# Design review: a nanobody against acyl carrier protein

The binder covers a mostly helical surface of acyl carrier protein from Pseudorhodoplanes sp., where exposed leucine and valine side chains lie among aspartates and glutamates.

Target sequence: MALLRIALALLVTCTVARSATSLSVAGCQGAVTGLIADHFDVENPKVVPRANLEKDLGADDLDQVELVLAMEELFKIEIPDDEADRLKTVGDMVAFANRNAKTGCR

Starting nanobody: QVQLQESGGGLVQAGGSLRLSCAVSGIIGTFEPAYWYRQAPGKQRELVAIITLTGRTGYADSAKGRFTISRDNTKNTVYLQMDNLKPEDTAVYYCNARVDGRDYWGQGTQVTVSS

The structures and binding effects described here may be plausible, but they are computed, not measured. Numbering is sequential along each chain, with no antibody scheme.

Initially, the binder's E32, P33, L47, I50 and T52 cover the target's L62, V65 and L69. Binder R56 and R98 form salt bridges, and K64 rests against target D61. Each trial alters the template, the best design so far. Substituted residues are always the binder's, and their contacts are the target's.

## Trial 1: R56->K/R98->E

R56 in CDR2 lies against V65 and forms salt bridges with D81 and D85, while R98 in CDR3 pairs with E73. With lysine and glutamate in their places, computed binding goes down. The variant has no reliable pose. Lysine's shorter reach or repulsion between the new glutamate and E73 could be responsible.

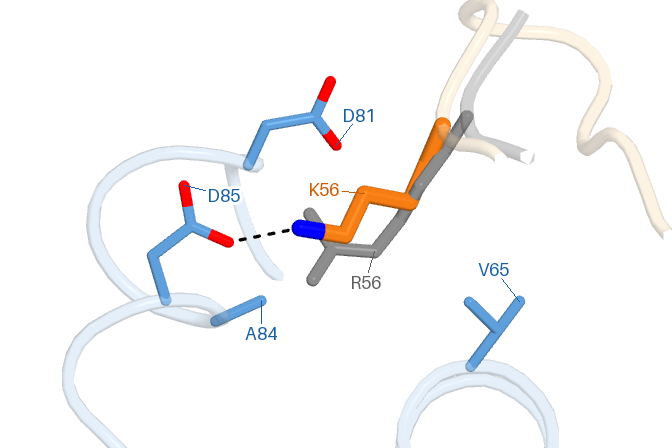
R56->K near V65, D81 and D85, with the old side chain gray, the new one orange and target residues blue. Throughout, dashed lines are the polar contacts of just the one model drawn; only those that persist from model to model count as bonds in the text.

## Trial 2: I50->K/R56->Y

I50 in CDR2, seated on L62 and V65, becomes lysine, and tyrosine replaces the arginine bridging D81 and D85. The predicted loss is large. The model cannot place this binder with confidence, plausibly because a charge enters a hydrophobic contact while another leaves an acidic site.

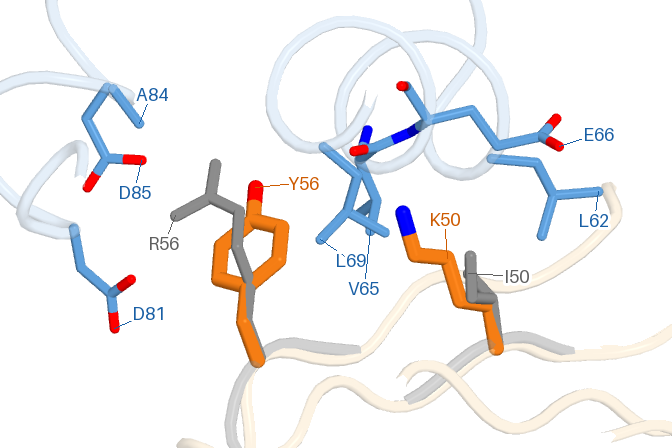
I50->K/R56->Y overlaid on the template's pose, near target L62, V65, D81 and D85.

## Trial 3: D103->N

D103 in CDR3 has no stable contact with the target. Changing it to asparagine is predicted to be advantageous, and N103 enters the template. It has no stable partner either, so contacts do not explain the gain. Removing a negative charge may ease the approach to an acidic surface.

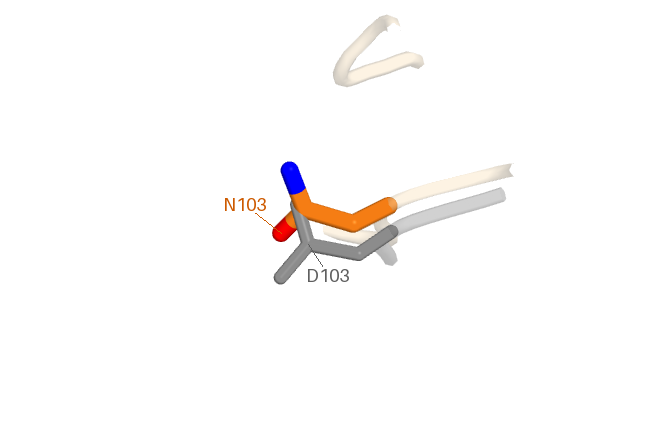
D103->N, with no target residue close enough to draw.

## Trial 4: T57->V/Y59->W

In CDR2, T57 grazes V65, and Y59 grazes D61 and L62. Valine and tryptophan here make the design far less likely to bind, by the model. The same faint contacts persist, leaving the loss unexplained.

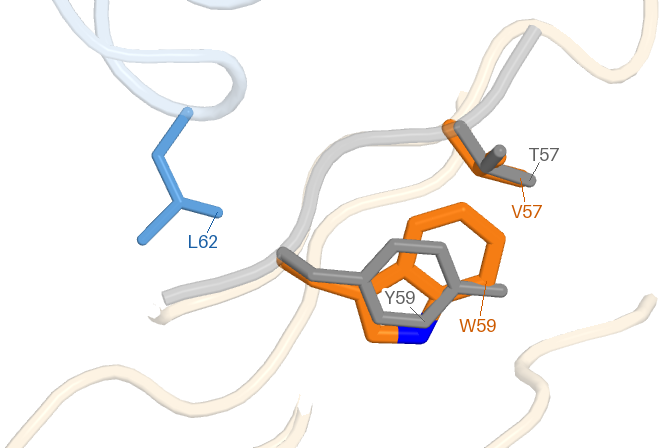
T57->V/Y59->W, shown with target L62.

## Trial 5: I50->L

The isoleucine resting on L62 and V65 becomes its isomer, leucine. The result is a predicted loss. L50 keeps both contacts and also reaches E66. Since hydrophobicity hardly changes, the position seems sensitive to side-chain shape.

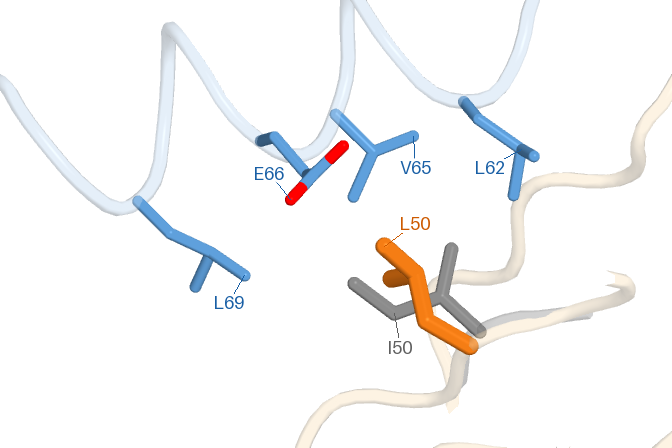
I50->L among target L62, V65, E66 and L69.

## Trial 6: G58->Y/Y59->N

G58 in CDR2 lightly brushes D61, L62 and V65, and Y59 brushes the first two. With tyrosine and asparagine substituted, computed binding falls sharply. No dependable pose emerges. A ring may not fit where glycine sits, though losing Y59 could also matter.

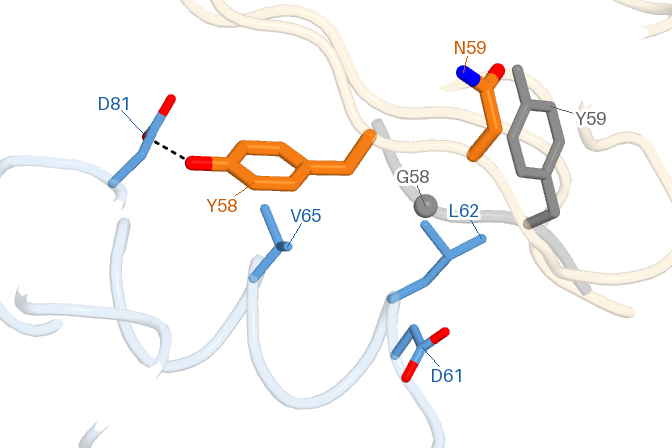
G58->Y/Y59->N near target D61, L62, V65 and D81.

## Trial 7: I50->F/R56->Y

Aromatic residues replace I50, on L62 and V65, and R56, which in this template lies against V65 and D81 and bridges to D85. The pair is predicted to be very damaging. The binder's placement becomes uncertain; phenylalanine may crowd the hydrophobic patch, and tyrosine cannot supply arginine's charge.

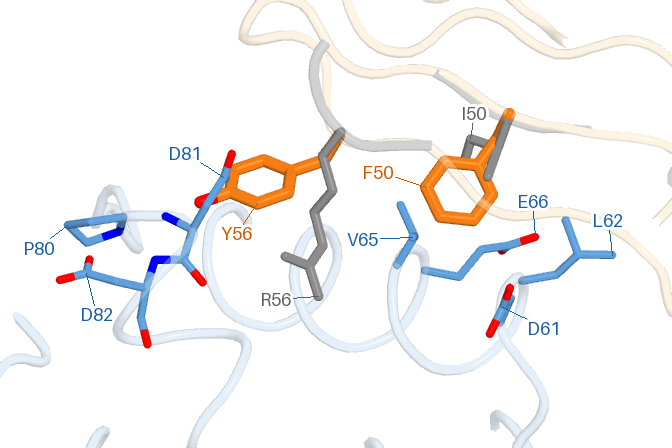
I50->F/R56->Y overlaid on the template's pose, near target L62, V65 and D81.

## Trial 8: E32->D/G58->L

E32 in CDR1, close to the like-charged E72, shortens to aspartate, while leucine replaces the glycine skimming D61, L62 and V65. A large predicted loss follows, without a trustworthy pose. Aspartate keeps the negative charge, and leucine may be too bulky for position 58.

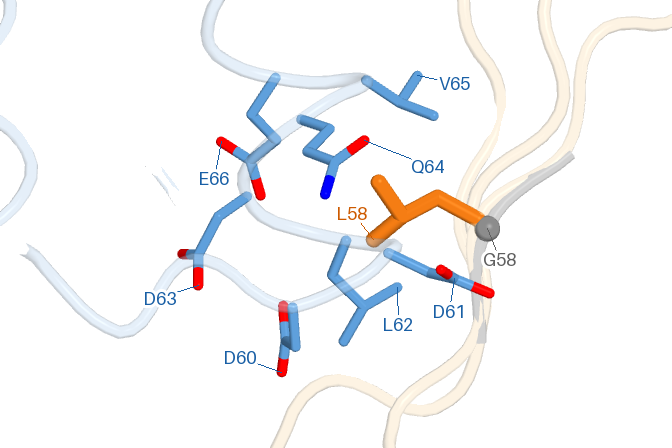
G58->L overlaid on the template's pose, beside target residues D60 through E66.

## Trial 9: T57->V/R98->G

Valine replaces T57, at the edge of V65, and glycine replaces R98, the partner of E73. Computed binding goes down. V57 only grazes D61 and V65, and G98 holds no lasting contact. The cost could come from the valine or from leaving position 98 without a side chain.

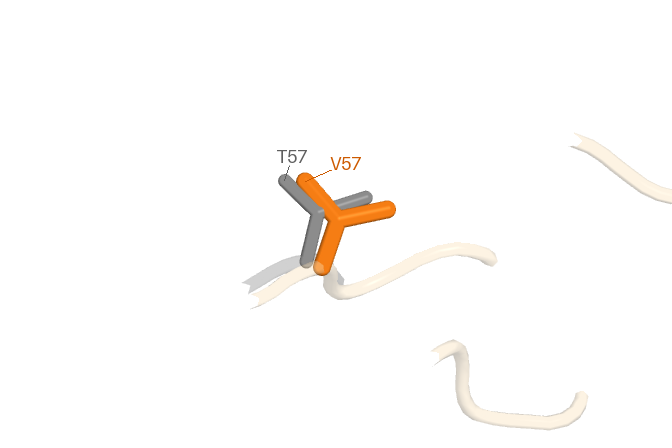
T57->V, with no target residue near enough to show.

## Trial 10: T54->R/G58->A

T54 in CDR2 only just reaches D81, and G58 makes marginal contact with D61, L62 and V65. With arginine and alanine, the design is more likely to bind, by the model, and both are carried forward.

R54 forms salt bridges with E78 and D81 and a hydrogen bond to the I79 backbone. A58 settles against D61 and L62, while binder R56 loses its packing against V65. Added charge pairing and a methyl group filling a small gap could both contribute.

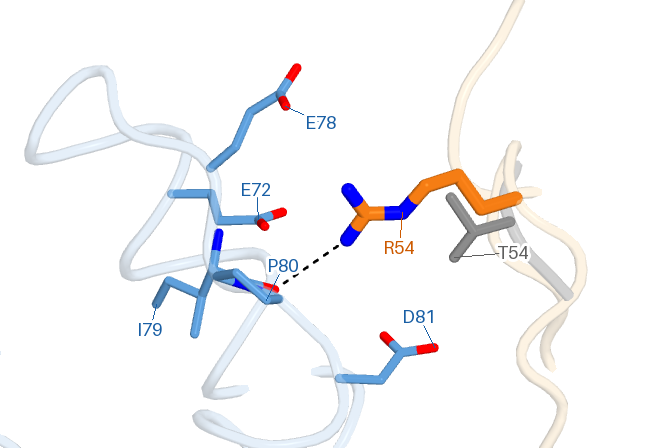
T54->R near target E78, I79 and D81.

## Trial 11: Y35->D/Y59->F

Y35 in CDR1, just touching E66, becomes aspartate, and Y59, bordering D61 and L62, loses its hydroxyl. Computed binding drops steeply. D35 puts a negative charge beside E66, and F59 grazes only L62. Repulsion is a likely contributor, despite new packing of binder E32 on L69 and binder L47 on E66.

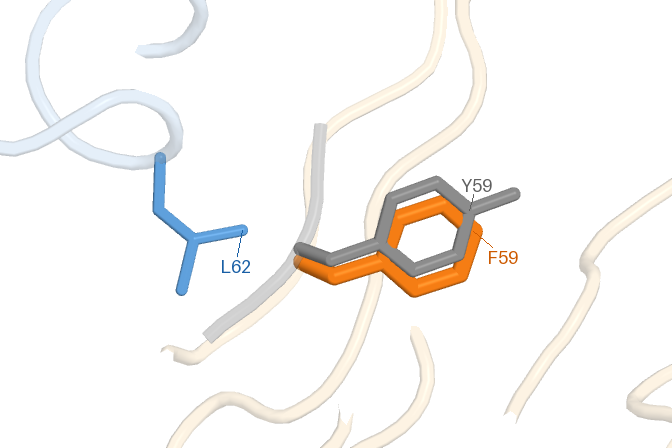
Y59->F beside target L62.

## Trial 12: R56->H

Histidine replaces the arginine paired with D81 and D85. This substitution is predicted to be highly damaging. H56 rests on V65 but makes neither salt bridge, suggesting that a short, mostly neutral side chain cannot serve these aspartates.

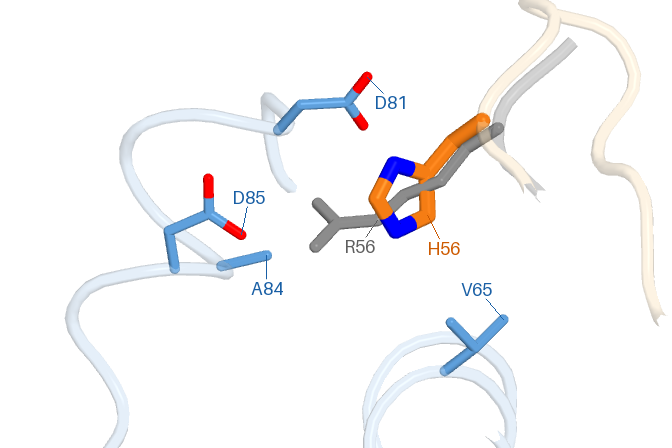
R56->H with target V65, D81, A84 and D85.

## Trial 13: P33->Q/R98->H

P33 in CDR1 lies on L69, and R98 bridges to E73. Glutamine and histidine bring a predicted gain and join the template.

Q33 still lies on L69, whereas H98 scarcely reaches E73. Elsewhere in the binder, L47 gains contact with E66, T52 loosens from L69, and E32 no longer sits near E72. Relief of that repulsion may help, but neither substitution can be credited alone. The E73 salt bridge appears dispensable here.

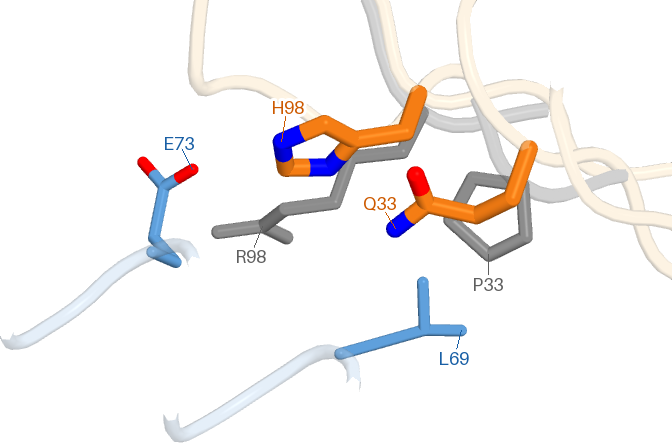
P33->Q/R98->H beside target L69 and E73.

## Trial 14: R54->V/G101->L

R54, now paired with E78, becomes valine, and G101 in CDR3, at the fringe of E73, becomes leucine. The model finds this design much less likely to bind. V54 has no stable partner, L101 presses against E73, and binder T52 regains its packing on L69. The added packing probably cannot repay the lost salt bridge, and leucine may suit an acidic neighbour poorly.

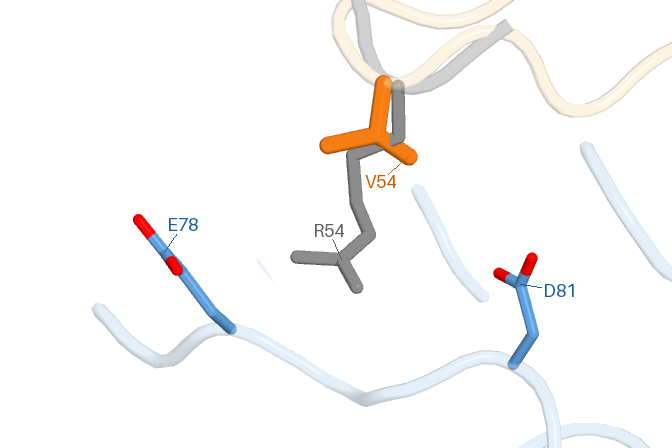
R54->V near target E78 and D81.

## Trial 15: I50->S

Serine replaces I50, which now contacts L62, V65 and E66. The predicted loss is large, and the pose is unresolved. A small polar side chain presumably leaves the hydrophobic patch poorly covered.

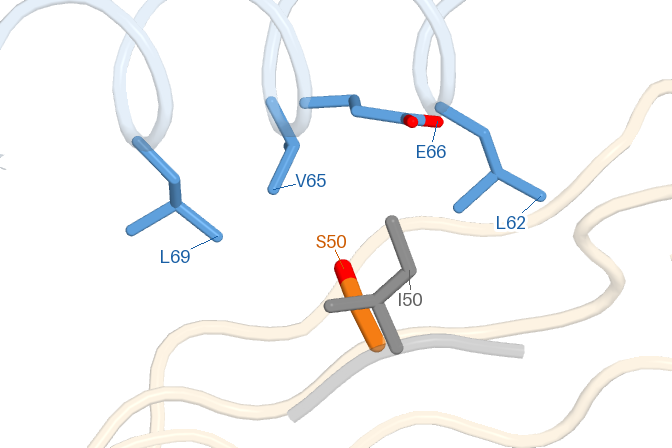
I50->S with target L62, V65, E66 and L69.

## Trial 16: T52->N/Y59->M

T52 in CDR2 skims V65 and L69, as Y59 does D61 and L62. With asparagine and methionine, computed binding declines. N52 hydrogen-bonds to D81, binder R56 loses its salt bridge to that residue, and M59 grazes L62. The new bond may displace a more valuable one, although methionine's part is unknown.

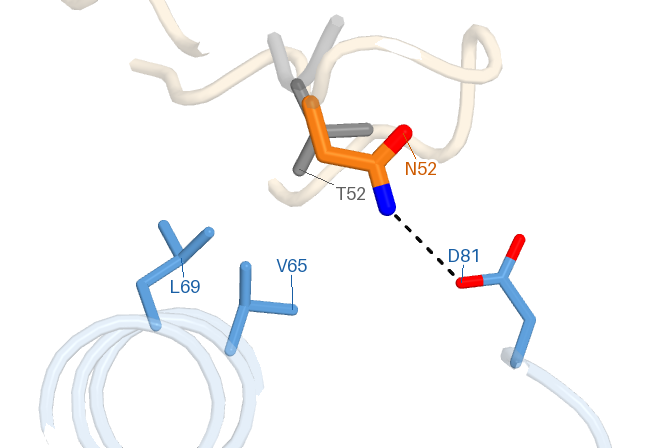
T52->N near target V65, L69 and D81.

## Trial 17: T52->E/Y59->Q

The same residues, bordering V65 and L69 and bordering D61 and L62 respectively, become glutamate and glutamine. This is predicted to be severely damaging. No convincing pose remains. An added negative charge near D81 is one possible cause, and removal of the tyrosine another.

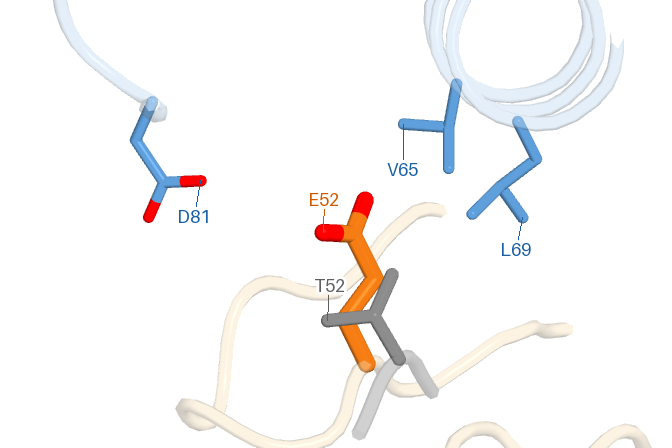
T52->E near target V65, L69 and D81.

## Trial 18: A58->K/Y59->W

Lysine replaces A58, tucked against D61, L62 and V65, and tryptophan replaces Y59 at the margin of D61 and L62. Computed binding goes far down. The binder adopts a different pose, with K58 bridging to E72 and D81 and hydrogen-bonding to the I79 backbone, and W59 brushing D81. The larger residues probably do not fit the earlier arrangement, so these bonds come at its expense.

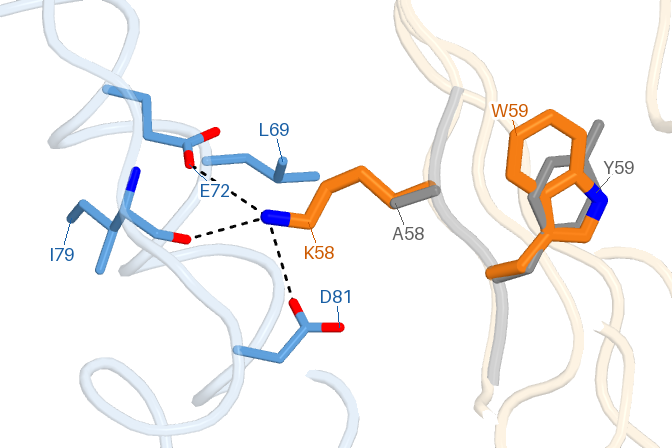
A58->K/Y59->W near target L69, E72, I79 and D81, with the template overlaid on the new pose.

## The resulting design

The best design comes from trial 13 and carries P33->Q/T54->R/G58->A/R98->H/D103->N. Its interface is confidently modelled, and its predicted gain over the start is large.

Final sequence: QVQLQESGGGLVQAGGSLRLSCAVSGIIGTFEQAYWYRQAPGKQRELVAIITLRGRTAYADSAKGRFTISRDNTKNTVYLQMDNLKPEDTAVYYCNAHVDGRNYWGQGTQVTVSS

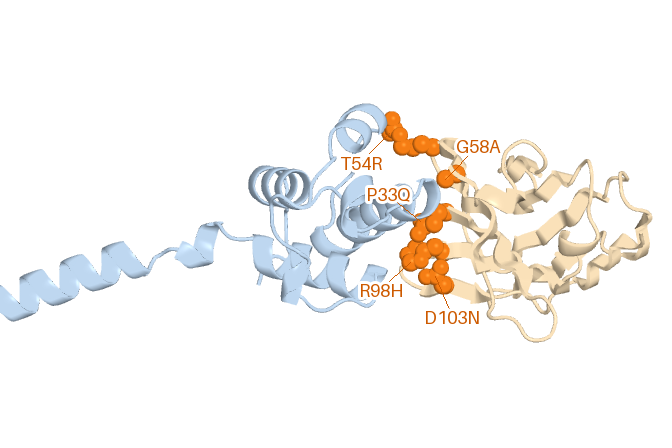
The final complex, with the target pale blue, the binder pale orange and side chains that differ from the start as orange spheres.

## What this target wants from a binder

The predictions favor a closely fitted hydrophobic centre over target L62 and V65, supplied by binder L47, I50 and A58, with Q33 covering target L69. Position 50 prefers isoleucine to both leucine and serine. Position 58 appears to need a small residue, since every pair placing something larger than alanine there brings a large predicted loss.

Around that centre, they favor long, positive side chains: binder R56 for target D81 and D85, R54 for E78, and framework K64 for D61. The evidence is clearest for R56, as position 54 changes only in pairs and L47 and K64 are never varied. A salt bridge to target E73 seems optional, and removing a negative charge outside the contact area can improve computed binding.

The predictions argue against new acidic residues facing the target, as at binder positions 35, 52 and 98. They also suggest keeping binder T57 and Y59: their contacts are faint, yet every variant replacing either shows a predicted loss, though always alongside another substitution.